Target, VapC45 PIN-like domain-containing protein: MKVLFDNCTSPLMATTLNGFIEPQGHQAIHLRSLPLSHPTDVEWIEYLAASGDEWLVITGDQRIRRNKAEARAFRLAKLRGVVLDAAYQKTPMNRCCAVLVHQWPNLHETMLRFDPPIMLEMGINFKGRFRQLGV

Starting nanobody, numbered sequentially along the chain: QVQLVESGGGMVQPGGSLRLSCAASGFTFSDYAVSWVRRAPGKGPEWVSVILSERGTTSYADSVEGRFTISRDNAKNTLYLQMNSLKPEDTALYYCARPNYSDSSRPTFYWGQGTQVTVSS

Here is the predicted structure of the unmutated complex.
Amino acid sequence: MKVLFDNCTSPLMATTLNGFIEPQGHQAIHLRSLPLSHPTDVEWIEYLAASGDEWLVITGDQRIRRNKAEARAFRLAKLRGVVLDAAYQKTPMNRCCAVLVHQWPNLHETMLRFDPPIMLEMGINFKGRFRQLGV
Amino acid sequence: QVQLVESGGGMVQPGGSLRLSCAASGFTFSDYAVSWVRRAPGKGPEWVSVILSERGTTSYADSVEGRFTISRDNAKNTLYLQMNSLKPEDTALYYCARPNYSDSSRPTFYWGQGTQVTVSS
């Protein structure tokens, strides 16, 4: 599985998760590492659809869900997504990374049980469930 | 109904150039990202380049960047690949591809039959 962190997230979260999941045959990258110049959300979603890979998108805001064009592109691309709860924005990065790494096995297993398109919310806690969002 | 037909392949010496075309029909061409993918002998598919639908934003594999140029003519429903400075390792069957958005569980693609490019000294 390939994980993409959007521009609303720190590249450090992508680097940290990649270090944990790469030995398992997964990959995490940040949007700025894509070979696209200043893409709109519709554009990078379309790029992922054309890649032939299975993607999980991690985003820091609700923009994809609220914007009609972005939501439609997300659904057509059959993407999986996670919205990080707003508390992540005010949480020290080491804790954000710790929760992310700790929750990865559960997040990955949960994502495999649902058919795309799917959007979940992930809270800033080590034992939280994922809440399904409309997309 | 969705049809993609590649053409323009051939034999060329190292350092040479070719221009590939892909004629598209059976869908609204301008609404889709379209890609070039190649399959070298004994290898799996390798993504070469993509051109997106809205602004025509392009992206290239590292192995071809600076040598290949993808373009599209939406009025003619045609995708192009201009290949310059060709190398023996560019020898492959070249396909154009379009995402199949109707697959609910896996990304799949519509493909053409391919056009052979052979680069040999």

All structures and binding effects here are computed predictions, not laboratory measurements.

## Mutant 1: position 33

Swapping A to Y at position 33, in CDR1, renders the binder far less sticky toward the target in the prediction. Binder A33 rests against target E46 and hydrogen-bonds to it through the backbone. The mutant cannot be placed reliably, which suggests that this spot has no room for a large ring.

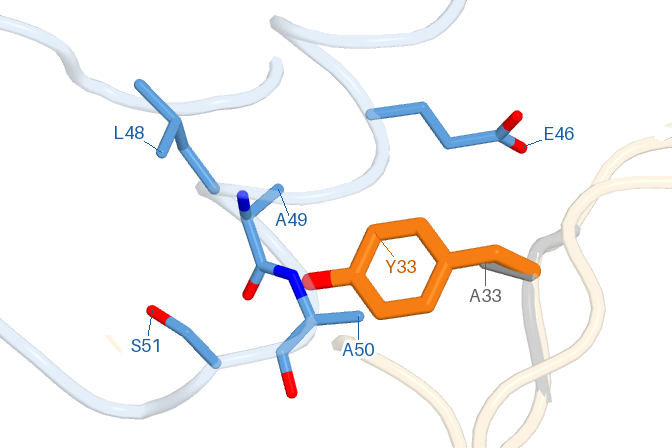
A to Y at position 33, overlaid on the reference pose near target E46 and A50, with the old side chain gray, the new one orange and target residues blue. Here and below, any dashes link polar atoms that lie close in one sampled model; a bond that most other predictions lack is treated as absent in the text.

## Mutant 2: positions 57, 59, 106 and 109

This mutant combines T to Y at position 57, S to N at 59, R to Q at 106 and F to V at 109. Relative to the reference, the best design so far, predicted association is much weaker.

In CDR2, binder T57 hydrogen-bonds to target E43, and S59 to the backbone of target P35. In CDR3, R106 grazes target E54, while F109 lies against target A50 and G52. No dependable binding mode emerges for the mutant, and no single swap can be blamed.

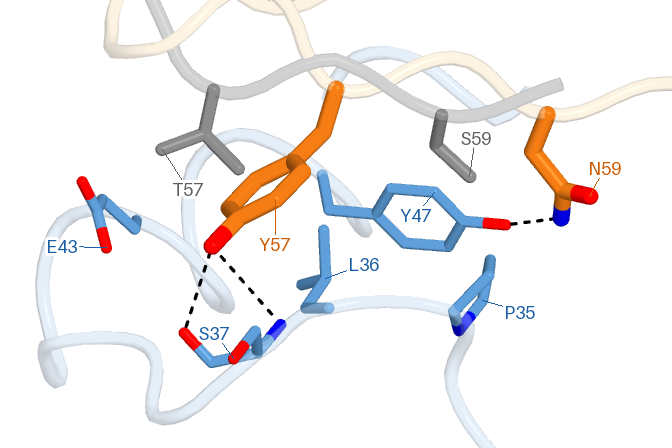
T to Y at position 57 and S to N at 59, near target P35, E43 and Y47.

## Mutant 3: position 55

With R to N at position 55, in CDR2, predicted binding worsens. Binder R55 lies against target E43 and forms a salt bridge with it, whereas neutral asparagine offers only a hydrogen bond. Binder P107 also loses contact with target E54. The acidic E43 probably favors a long, positively charged partner here.

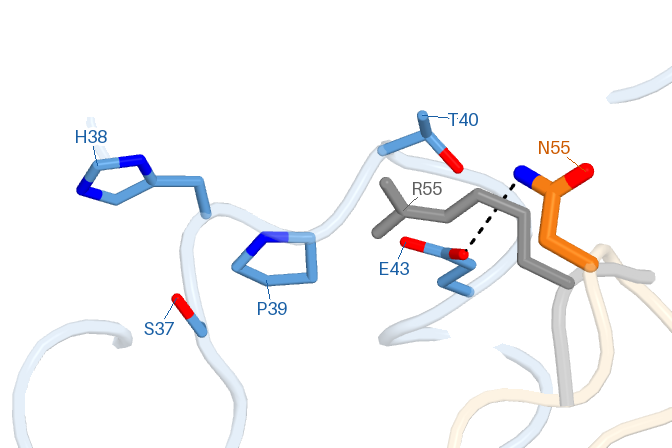
R to N at position 55, near target H38, P39 and E43.

## Mutant 4: positions 50, 52, 57 and 107

The binder with V to L at position 50, L to K at 52, T to H at 57 and P to Q at 107 is a far weaker predicted hit than the reference. Before the swaps, CDR2 residues V50 and L52 both touch target Y47, T57 bonds to target E43, and P107 in CDR3 meets target G52 and E54. The mutant has no trustworthy placement. Putting a charge where L52 packs may be costly, but the swaps are not separated.

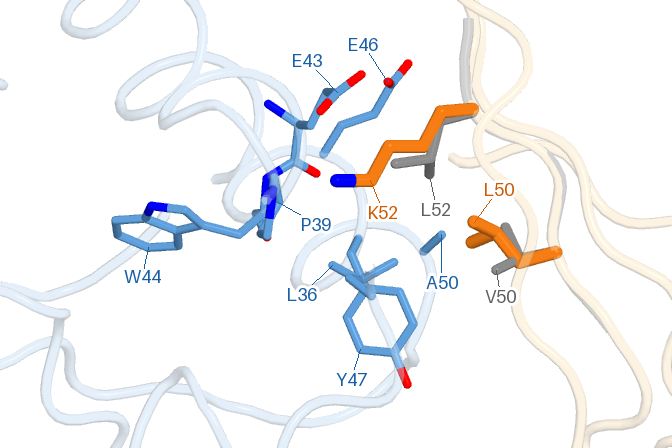
L to K at position 52 and V to L at 50, overlaid on the reference pose near target E43, E46 and Y47.

## Mutant 5: positions 50, 59, 101 and 107

Together, V to M at position 50, S to I at 59, Y to I at 101 and P to M at 107 make the modelled binder less sticky. In CDR2, M50 keeps target Y47 and adds A50, while I59 trades a hydrogen bond to the target's P35 backbone for packing against P35, L36 and Y47. In CDR3, I101 keeps target L76 but loses A49 and A77, and M107 meets target A77 and K78 instead of G52 and E54.

Binder D31 gains a salt bridge to target R72, and binder E54 a hydrogen bond to target T40. Losing the serine's bond or the tyrosine's broad surface may outweigh these gains.

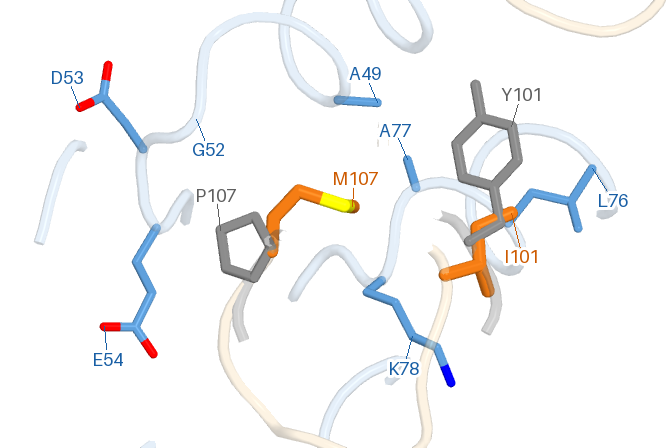
P to M at position 107 and Y to I at 101, near target A49, L76, A77 and K78.

## Mutant 6: position 52

Relative to the reference, L to D at position 52, in CDR2, greatly weakens the computed association. Binder L52 sits against target E43, E46 and Y47, and with aspartate no convincing complex is found. The swap likely removes nonpolar packing while setting a negative charge beside the glutamates.

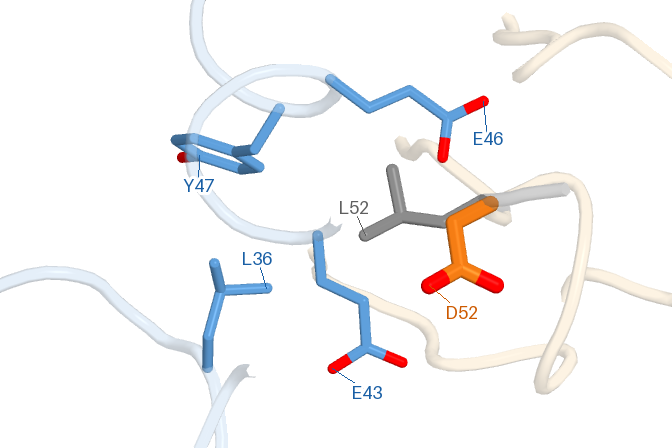
L to D at position 52, overlaid on the reference pose near target E43, E46 and Y47.

## Mutant 7: position 105

With S to N at position 105, in CDR3, predicted binding holds. Binder S105 only brushes target E54, D115 and P116, while asparagine contacts D115 and hydrogen-bonds to it. A peripheral bond may do little more than replace one to water. The swap is not kept.

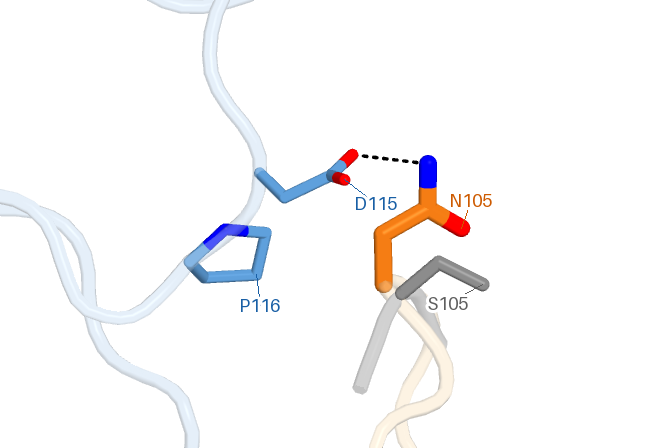
S to N at position 105, near target D115 and P116.

## Mutant 8: position 104

The binder with S to T at position 104, in CDR3, is predicted to be a comparable hit to the reference. Serine skims target K78, and threonine extends that faint contact to D115 and P116. The added methyl group apparently finds no firm purchase, and serine stays.

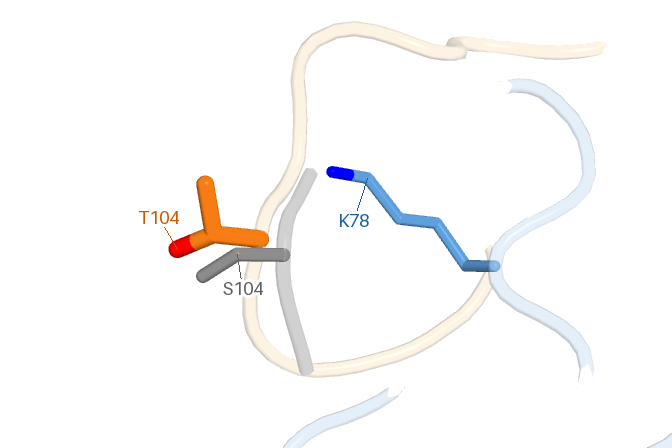
S to T at position 104, near target K78.

## Mutant 9: position 34

Swapping V to I at position 34, in CDR1, leaves the modelled binder about as sticky as before. Neither residue touches the target consistently, which fits a neutral result for a conservative swap. The starting design remains the reference.

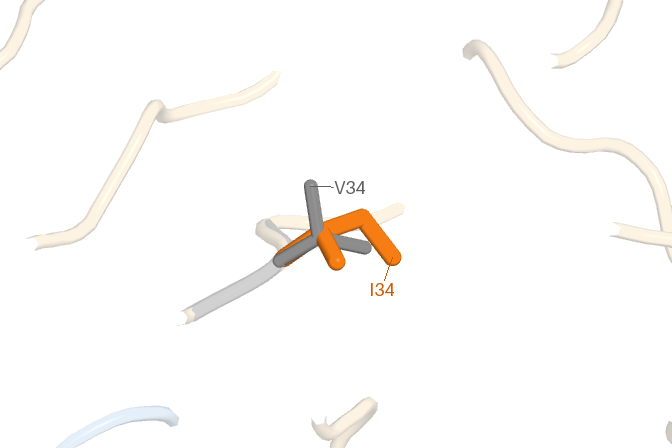
V to I at position 34, with no target residue close enough to draw.

## Mutant 10: position 107

Relative to the reference, P to R at position 107, in CDR3, strengthens the predicted association. Proline rests on target G52 and E54. Arginine instead lies against target A49 and K78 and hydrogen-bonds to the backbone of L48, A49, S51, D53 and A77. Its long side chain ends in a group suited to donating bonds to clustered carbonyls, a likely source of the gain.

Binder S35 and framework W47 also gain bonds to the target's A50 backbone, and W47 meets target G52, although binder T57 loses its bond to target E43. This mutant becomes the reference.

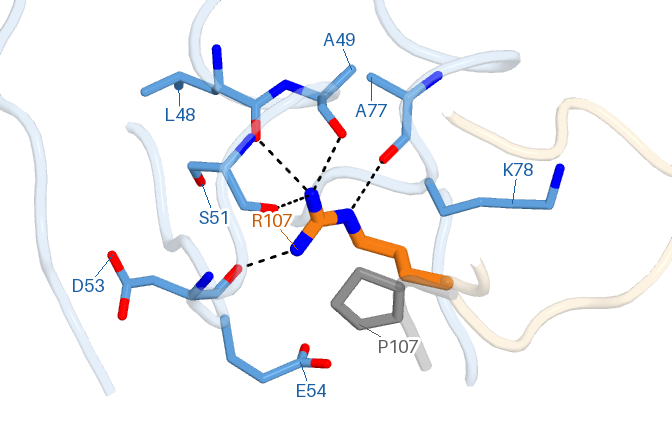
P to R at position 107, near target L48, A49, S51, D53, A77 and K78.

## Mutant 11: position 57

With T to L at position 57, in CDR2, computed binding improves. In the new reference, binder T57 only grazes target L36 and E43. Leucine settles against target P39 and E43, and binder N100 gains a backbone hydrogen bond to target K78. A larger nonpolar side chain seems to use this space better than a hydroxyl with no target partner. L57 is carried forward with R107.

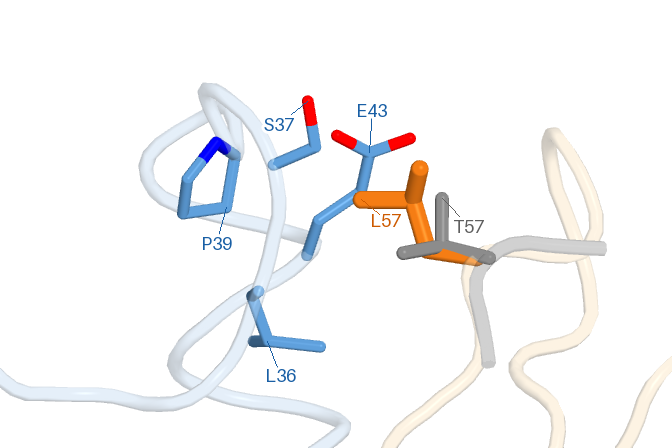
T to L at position 57, near target L36, P39 and E43.

## Mutant 12: position 33

The binder with A to R at position 33 is a far weaker predicted hit than the reference. Alanine's close contact and backbone bond with target E46 give way to an uncertain placement, even though arginine could in principle pair with glutamate. Since tyrosine fares similarly, size is the likely problem.

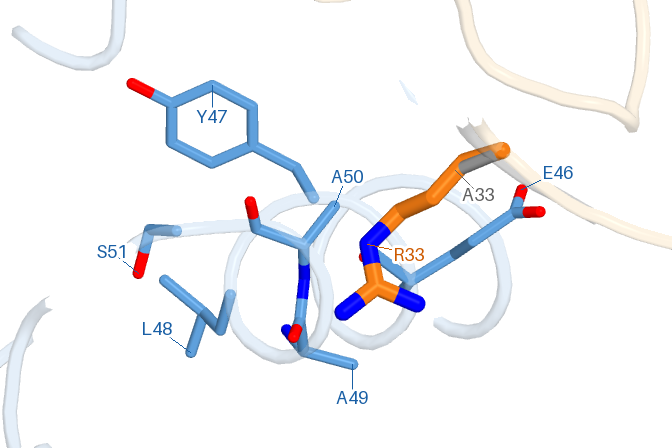
A to R at position 33, overlaid on the reference pose near target E46, Y47 and A50.

## Mutant 13: position 109

Swapping F to L at position 109, in CDR3, makes the binder no more or less sticky in the prediction. Leucine keeps the contact with target A50 and adds G52. Binder P99 reaches target A49 and T108 bonds to the target's G52 backbone, but binder S35 and W47 lose their bonds to A50, and W47 leaves target S51. The changes appear to cancel, and F109 stays.

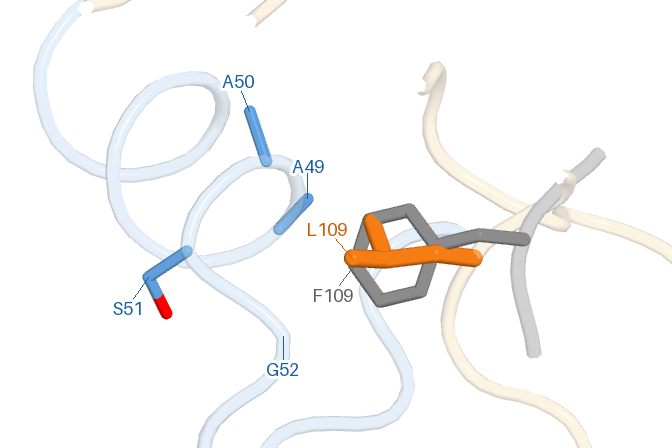
F to L at position 109, near target A50 and G52.

## Mutant 14: positions 28, 29, 104 and 106

Relative to the reference, combining T to A at position 28, F to V at 29, S to R at 104 and R to P at 106 strengthens the predicted association. CDR1 positions 28 and 29 have no stable target contact before or after. In CDR3, R104 brushes target K78 as serine does, and P106 gives up arginine's faint contact with it.

Binder R55 gains packing against target E43, while N100 loses its bond to target K78 and S105 its contact with target D115. These contacts do not explain the gain, and no swap is isolated. All four are carried forward.

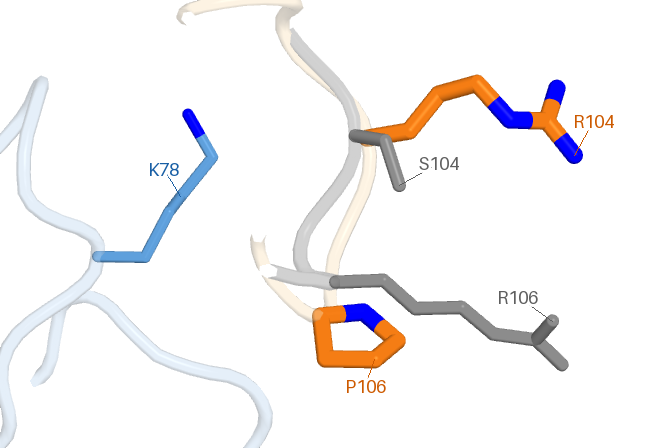
S to R at position 104 and R to P at 106, near target K78.

## Mutant 15: position 59

With S to L at position 59, in CDR2, predicted binding worsens sharply. Binder S59 touches target P35 and Y47 and hydrogen-bonds to the P35 backbone. Leucine keeps the packing and adds target L36, but its side chain cannot form that bond.

Binder W47 shifts from target A50 and G52 to Y47, R55 exchanges packing against target E43 for a bond to the S37 backbone, and L57 picks up target L36. The small hydroxyl probably holds an alignment that extra nonpolar contact cannot replace. S59 stays.

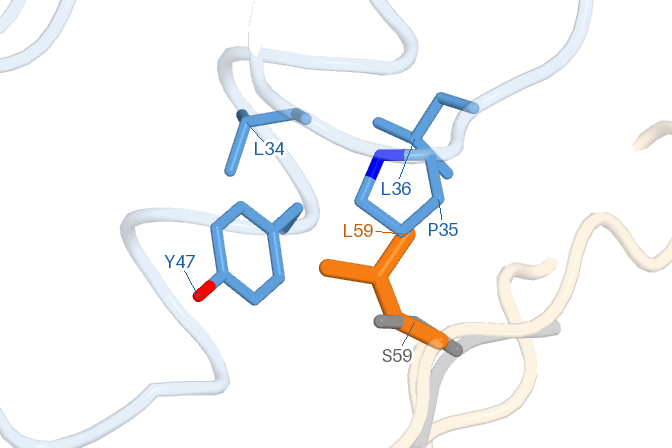
S to L at position 59, near target P35, L36 and Y47.

## Overall design and target preferences

The best design is mutant 14, which is predicted to bind far better than the start and carries A28, V29, L57, R104, P106 and R107.

Final sequence: QVQLVESGGGMVQPGGSLRLSCAASGFAVSDYAVSWVRRAPGKGPEWVSVILSERGLTSYADSVEGRFTISRDNAKNTLYLQMNSLKPEDTALYYCARPNYSDRSPRTFYWGQGTQVTVSS

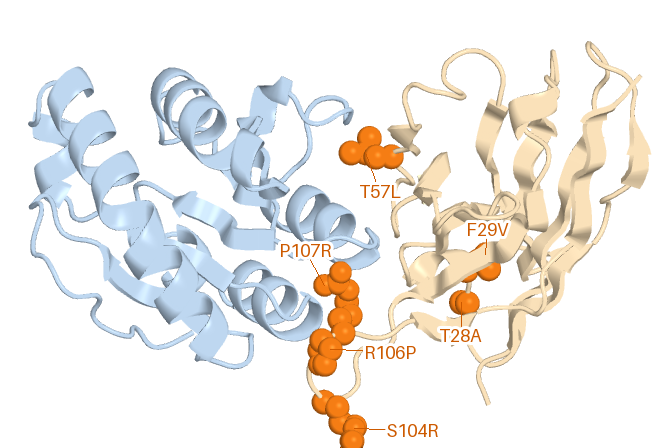
The final complex, with the target pale blue, the binder pale orange and side chains that differ from the start as orange spheres.

The predictions favor a binder that covers the target's helical E43, E46, Y47 and A50 while bonding to nearby backbone. On the binder, that means a small alanine at 33, nonpolar side chains at 50, 52 and 57, serine at 53 to bond with E46, and arginine at 55 to pair with E43. Serine at 59 and arginine at 107 supply bonds to the target backbone, supported by S35 and W47. Binder Y101 covers target L76, and either phenylalanine or leucine serves at 109.

The predictions disfavor bulk at 33, a negative charge at 52, loss of the positive charge at 55 and a larger nonpolar residue at 59. Conservative swaps at 34, 104 and 105 are expected to change little.